The starting design is a nanobody against a DUF3630 domain-containing protein from Colwellia. It lies across a helix and neighbouring loops, holding on with all three CDRs and some framework. Every verdict on binding here rests on the predicted quality of a computed structure, and none has experimental support.

Target sequence: MLSKQHTINLISTIDNQITITFNTEWFQEDISTLSQLILSKIFHHQLKEKIIGADRENLRFTWQASEFLLNFDYYSQSCWVNAHDEVSQMTIPALHELLTASSSQ

Starting nanobody: QVQLVETGGGLVQPGGSLKLSCAASGSISSLLSMGWYRQAPGKQRELVATMVKEYALISEDSVKGRFTISRDNAKNTVYLQMNSLKPEDTAVYYCNAIRAGRVIEDYWGQGTQVTVSS

Predicted complex (target, then binder):
């Protein structure tokens, strides 16, 4: 479930790509928990596809009619969100605002 | 905090038009998005169209070209113009707003019924 061992450290947008870091090193078995930590902040997201590779996991989801990929690369310890198409690139800044706000209600 | 009031629903013949309005009031300075969902009997609530910041996005291919979303910032109101209505557009239409201030807040209107029937 939610692990008190992993929390989001930094969220930054560089070249229209949202980079997410965590407080501690993570492993492939943590990706399920980490993805839920991130996606739970994205109100009304819909998970569309999950692709699991050797070093990477890609989750395609929609939010407010925009389409994004949440990506994990275990080897490089990388986590990032990018738009699935050019139309969705316009809402990356809004998604960044959503991810940096605290969930409460 | 934020109140959403929907108007404009009703009964209309196939091929007709309706314009829905959703007026927001209260602590609206941090609204990230305002948009429309619909829920037909026995179906899940689905996104129709939304304004994310200044960008208009239409969710379903079945409504693209027929529905248009717009916003009047002075009135804090979002409109859904529905043209060429079909029986399958029959649903309760709900306004939704997401506020992304210090915390994320999710607001819904009461819903307005749209019925497309001859």
């Amino acid at each position: 479930m939610l692990s008190k061992q992993h929390t989001i450290n930094l969220i930054s947008t560089i070249d229209n790509q949202i980079t997410i870091t965590f407080n501690t090193e993570w492993f492939q078995e943590d990706i399920s928990t980490l993805s839920q930590l991130i996606l739970s902040k994205i109100f009304h997201h819909q998970l569309k596809e999950k692709i699991i590779g050797a070093d990477r996991e890609n989750l395609r989801f929609t939010w407010q009619a925009s389409e994004f990929l949440l990506n994990f690369d275990y080897y490089s310890q990388s986590c990032w969100v990018n738009a699935h198409d050019e139309v969705s690139q316009m809402t990356i800044p809004a998604l960044h605002e959503l991810l940096t706000a605290s969930s409460s209600q | 905090q934020v109140q959403l009031v929907e108007t404009g629903g009703g009964l209309v013949q196939p091929g007709g038009s309706l314009k829905l309005s959703c007026a927001a009031s209260g602590s609206i300075s941090s609204l990230l998005s305002m948009g429309w969902y619909r829920q037909a009997p026995g179906k899940q609530r689905e996104l129709v169209a939304t304004m994310v910041k200044e960008y208009a996005l239409i969710s379903e291919d079945s409504v693209k070209g027929r529905f248009t979303i717009s916003r009047d910032n002075a009135k804090n109101t979002v409109y859904l113009q529905m043209n060429s209505l079909k029986p399958e557009d029959t649903a309760v239409y709900y306004c939704n707003a997401i506020r992304a201030g210090r915390v994320i807040e999710d607001y819904w209107g009461q819903g307005t019924q749209v019925t497309v029937s001859s």

Numbering is sequential along each chain rather than by an antibody scheme. Binder Y37, L47, T50 and V52 surround target Q64. Binder L32 rests on the helix around target A94, where binder K53 forms a salt bridge with target E97. CDR3 pairs backbones with target S102 and reaches target F43 and H44. Each candidate is one swap on the template, meaning the best design so far.

The I104R variant probably binds much less strongly than the start. In CDR3, the isoleucine packs against target F43, L98 and A101 and shares a backbone hydrogen bond with target S102. With arginine, this candidate has no reliable pose, so contacts cannot explain the drop. The template keeps I104.

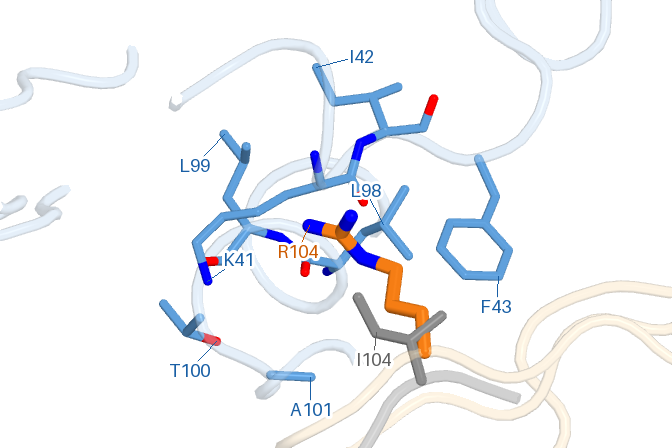
I104R overlaid on the starting pose near target F43, L98 and A101, with the old side chain gray, the new one orange and target residues blue. Only one of the repeated predictions is pictured each time, with dashes for its possible hydrogen bonds; the text goes by what most predictions agree on, which may be fewer bonds.

In terms of predicted binding, D106Q is a step backward. Glutamine keeps this CDR3 aspartate's packing on target F43 and H44 and its hydrogen bond to H44. However, binder I98 shifts from target H44 to Q64, and binder W108 also leaves H44. That thinner cover over the histidine may be the cost.

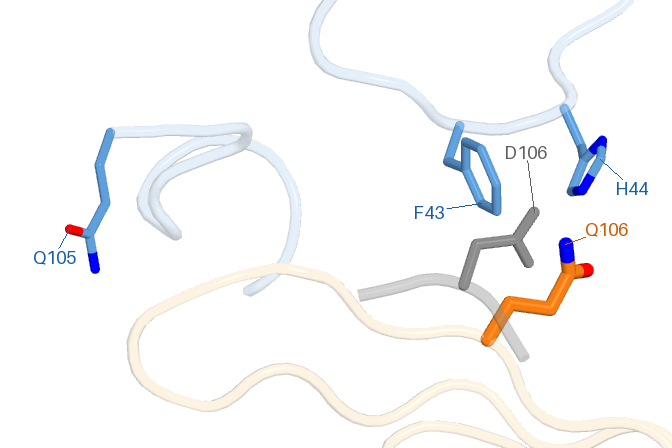
D106Q beside target F43 and H44.

The modelled grip of the L57R variant tightens. The CDR2 leucine only packs on target A65. Arginine keeps that contact and adds hydrogen bonds to the A65 backbone and to target S66, so its reach and donor groups seem to suit this polar edge. L57R joins the template.

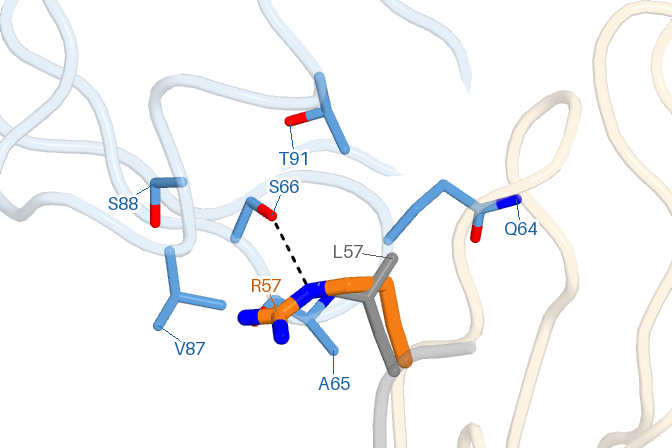
L57R with target A65, S66 and V87.

With A100R, predicted binding comes out about equal to the template's. The CDR3 alanine only grazes target E97, L98 and A101, while arginine hydrogen-bonds to target T100 and packs on A101. Meanwhile binder L32 loses target W63 and A94, and binder I104 loses target K41. Gains and losses may cancel, and A100 stays.

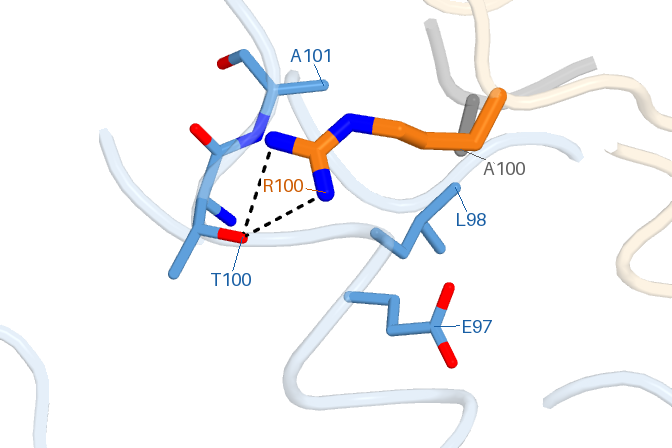
A100R near target E97, T100 and A101.

The S33V variant's affinity probably rises above the template's. This CDR1 swap trades a hydrogen bond to target Q64 for packing on target W63 and Q64, though binder L32 gives up its own W63 contact. A small greasy side chain plausibly suits the tryptophan better than a hydroxyl does. The template now carries S33V+L57R.

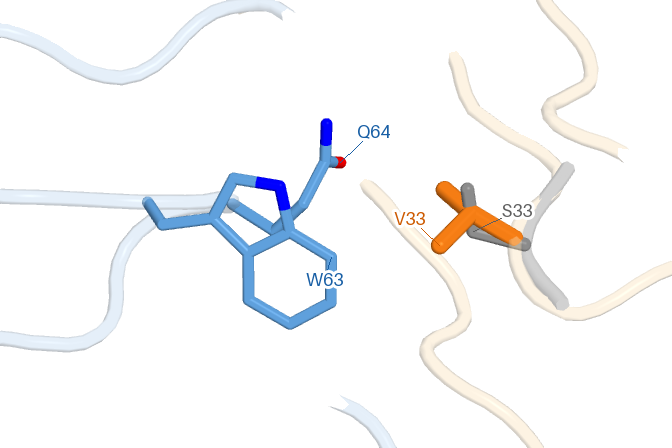
S33V against target W63 and Q64.

The V103I variant probably binds about as strongly as the template. In this model the CDR3 valine just brushes target A101 and S102, and isoleucine adds only a faint touch on target S104. The extra carbon has little to pack against, and the swap is dropped.

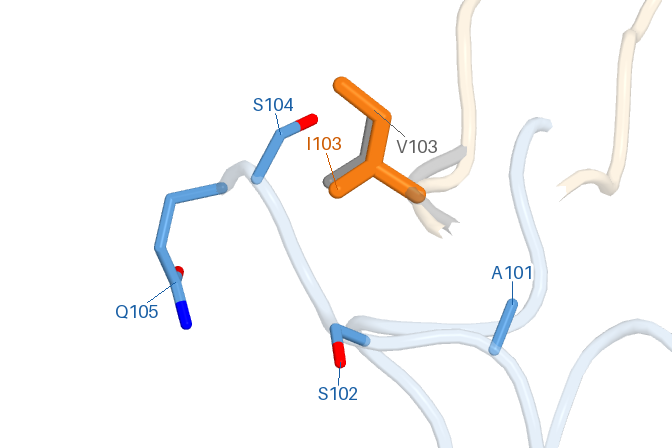
V103I near target A101, S102 and S104.

For predicted binding, I104R on the current template is an improvement. Arginine retains the isoleucine's packing on target K41, F43, L98 and A101, along with the backbone bond to target S102. It adds packing on S102 and hydrogen bonds to target S103 and the backbones of L98, L99 and A101. Binder I98 also moves from target H44 to F43.

Carbonyls at the end of a helix are good partners for arginine, which may outweigh the like charge of target K41 nearby. The same swap fared badly on the starting design, so its value depends on S33V, L57R or both, perhaps because they steady the pose. The template becomes S33V+L57R+I104R.

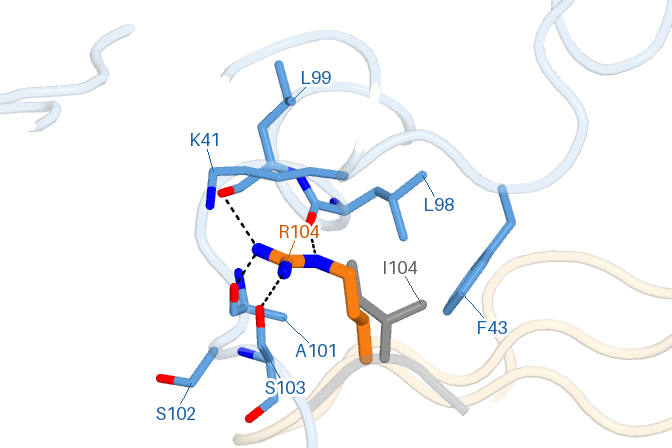
I104R among target K41, F43, L98, L99, A101 and S103.

The I98K variant's predicted hold on the target loosens sharply. This CDR3 isoleucine packs on target F43, and with lysine no dependable pose emerges. Burying a charge against the aromatic ring is a likely problem, though only an inferred one.

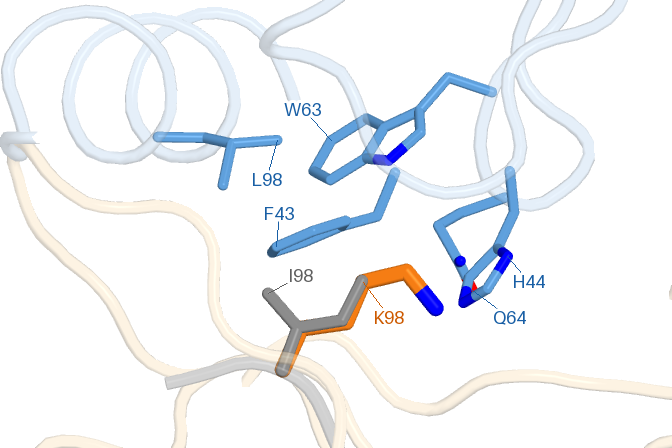
I98K overlaid on the template's pose near target F43, H44 and W63.

With L32P, computed binding is roughly unchanged. The CDR1 leucine packs on target A94, E97 and L98, whereas proline only skims the first two. Binder A100 picks up packing on E97, which may compensate. The template keeps its leucine.

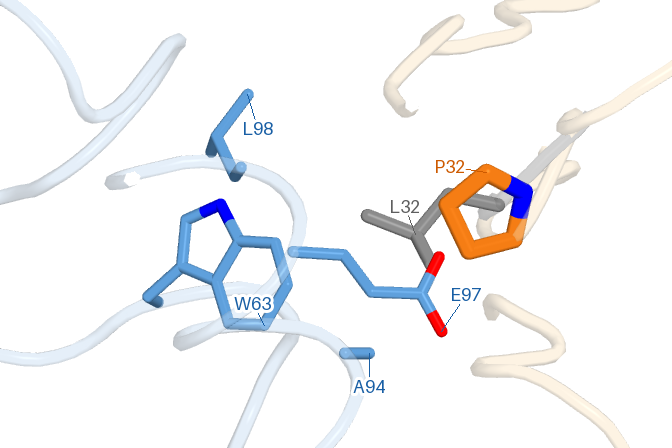
L32P facing target A94, E97 and L98.

The L32M variant's affinity probably sinks far below the template's. Methionine replaces that same leucine against the helix, and the complex cannot be placed with confidence. Since proline is tolerated, lost leucine contacts alone are an unlikely cause. The longer chain may simply fit poorly.

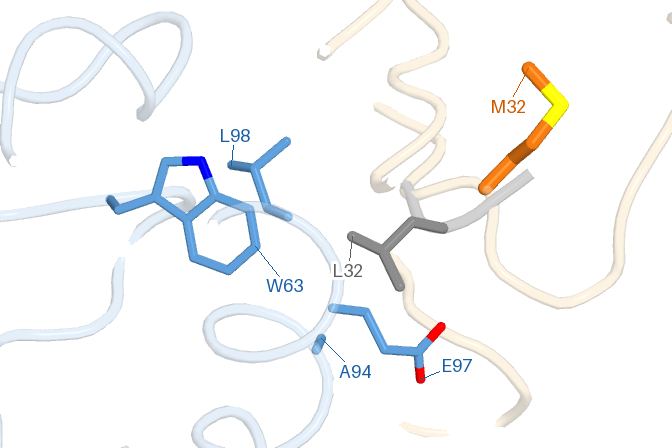
L32M overlaid on the template's pose near target W63, A94, E97 and L98.

The S59D variant probably binds far more weakly. The CDR2 serine hardly touches target A65, yet aspartate leaves no trustworthy pose. So slight a contact doesn't explain the result, although a charge could be hard to accommodate at this edge.

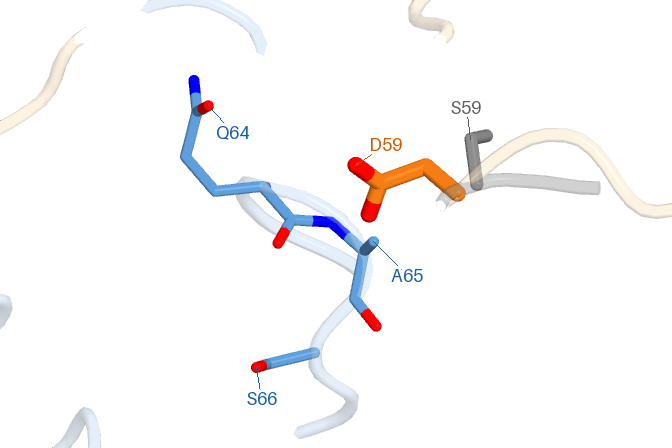
S59D overlaid on the template's pose near target Q64, A65 and S66.

As far as predicted binding goes, A100K is a big step backward. Unlike the lightly touching alanine, lysine packs on target E97 and forms a salt bridge with it. But binder Y37 loses target H44, and binder R57 loses both its bond to the target A65 backbone and its packing on target V87. Arginine here was neutral on an earlier template, so a shifted pose seems a better explanation than positive charge itself.

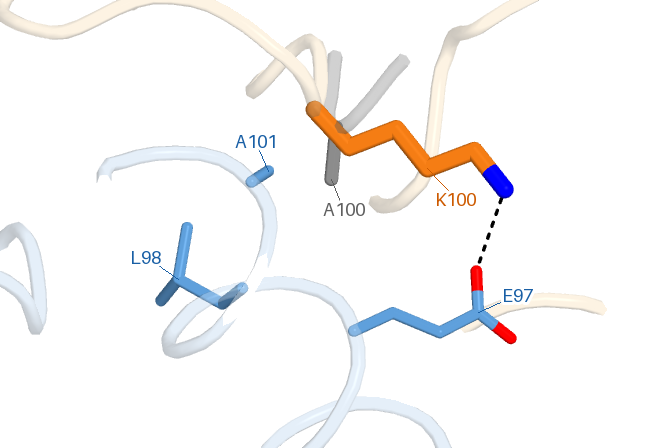
A100K near target E97, L98 and A101.

The R102Q variant's modelled grip neither tightens nor loosens. Both residues make the same backbone hydrogen bond from CDR3 to target S102, which suggests the side chain matters little. The template keeps R102.

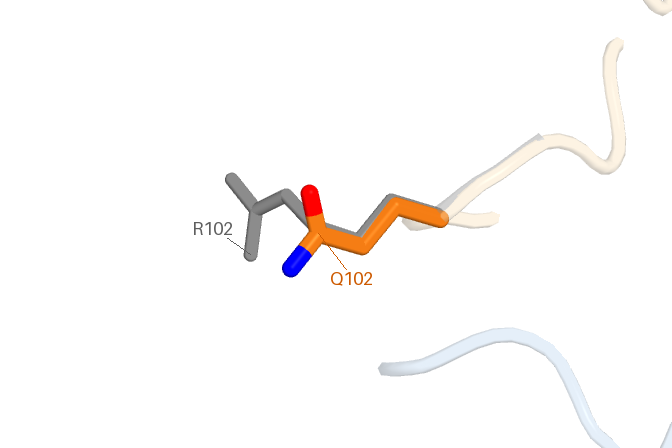
R102Q, with no target residue close enough to be drawn.

With R57D, predicted binding comes out much weaker. The template's arginine hydrogen-bonds to target S66 and the A65 backbone, and packs on A65 and V87. The aspartate candidate has no credible pose. Being short and negative, it presumably can neither span that distance nor donate those bonds.

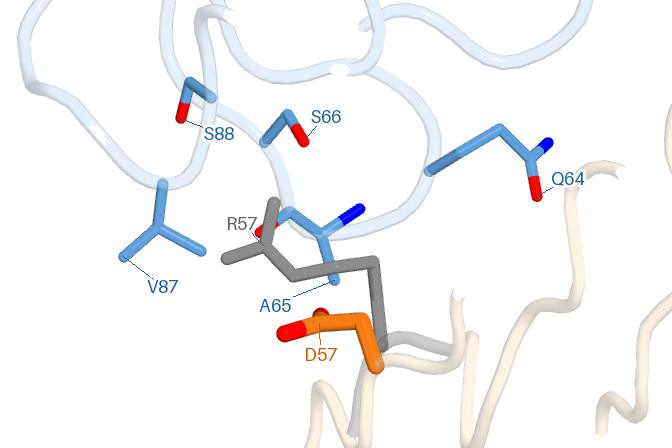
R57D overlaid on the template's pose near target A65, S66 and V87.

The G101R variant's affinity probably stays level with the template's. The CDR3 glycine only grazes target A101, and arginine makes no lasting contact, probably pointing into solvent. It is not carried forward.

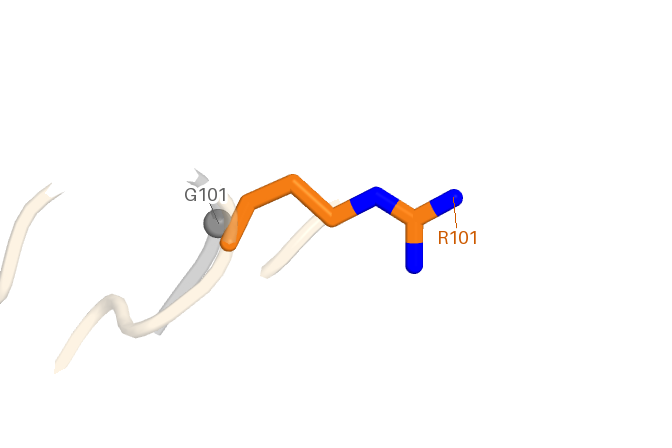
G101R, with no target residue within drawing range.

The R57Q variant probably binds much less strongly, and its pose is too uncertain to read. Glutamine can donate hydrogen bonds, so polarity alone apparently cannot replace arginine's contacts with target A65, S66 and V87. Leucine held a pose in the starting design, which hints that packing matters here as well as reach.

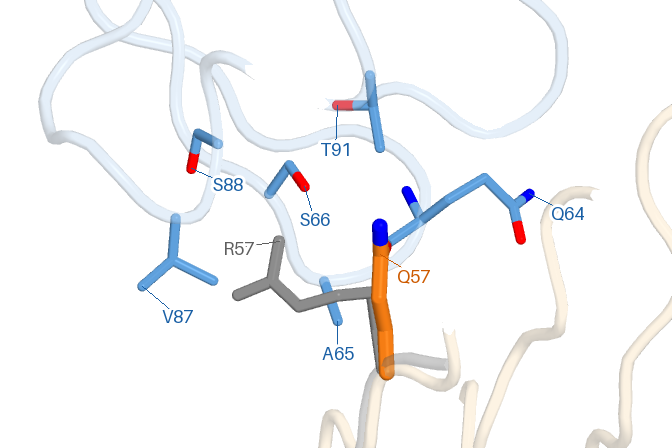
R57Q overlaid on the template's pose near target A65, S66 and V87.

In predicted binding, K53G is a major loss. The CDR2 lysine packs on target A94 and pairs with target E97, while glycine makes no steady contact. Binder R104 also loses its bond to target S103, and new packing of binder A100 on E97 doesn't make up the difference. The missing salt bridge is the obvious suspect, though glycine could also loosen the loop.

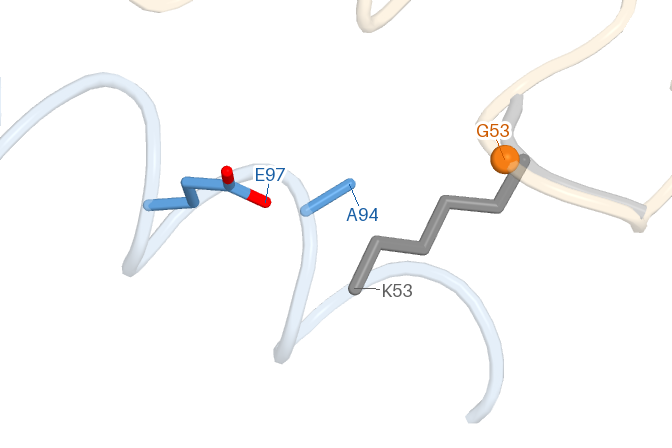
K53G opposite target A94 and E97.

The computed grip of the Y55H variant stays about the same. Histidine keeps the CDR2 tyrosine's packing on target M90 and adds a hydrogen bond to its backbone, for no clear gain. Either ring seems adequate, and Y55 stays.

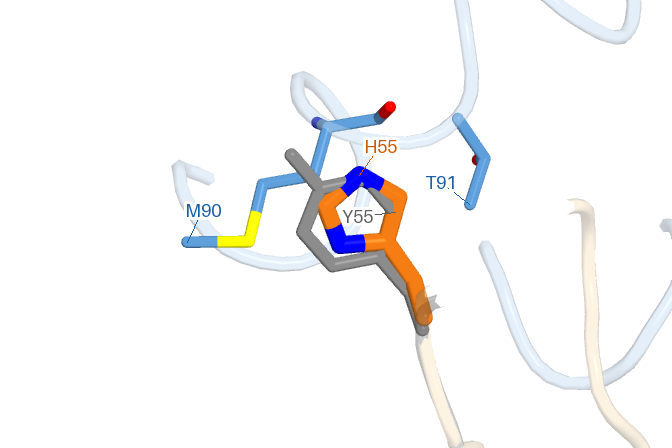
Y55H beside target M90 and T91.

The best design overall is S33V+L57R+I104R, with a confidently modelled interface and predicted binding far better than the start's.

Final nanobody: QVQLVETGGGLVQPGGSLKLSCAASGSISSLLVMGWYRQAPGKQRELVATMVKEYARISEDSVKGRFTISRDNAKNTVYLQMNSLKPEDTAVYYCNAIRAGRVREDYWGQGTQVTVSS

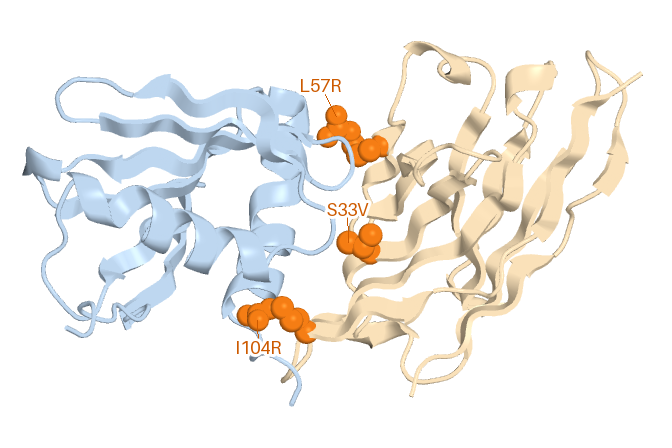
The final complex, with the target pale blue, the binder pale orange and the side chains that differ from the start as orange spheres.

The predictions favor nonpolar packing in the middle of this site and long, positively charged side chains at particular spots around it. In the middle, that means valine at binder 33 against target W63 and Q64, isoleucine at binder 98 against target F43, and leucine or proline at binder 32 facing the helix. Around it, they favor arginine at binder 57 for target A65 and S66, lysine at binder 53 for target E97 and, once V33 and R57 are in place, arginine at binder 104 for the backbone at the helix end. Aspartate at binder 106 is preferred to glutamine beside target H44.

Binder positions 55 and 101 to 103 tolerate the swaps tried, without gain. The models argue against lysine at 98 or 100, methionine at 32, aspartate at 57 or 59, glutamine at 57 and glycine at 53. A new hydrogen bond or salt bridge is no guarantee of progress, especially when established contacts are lost elsewhere.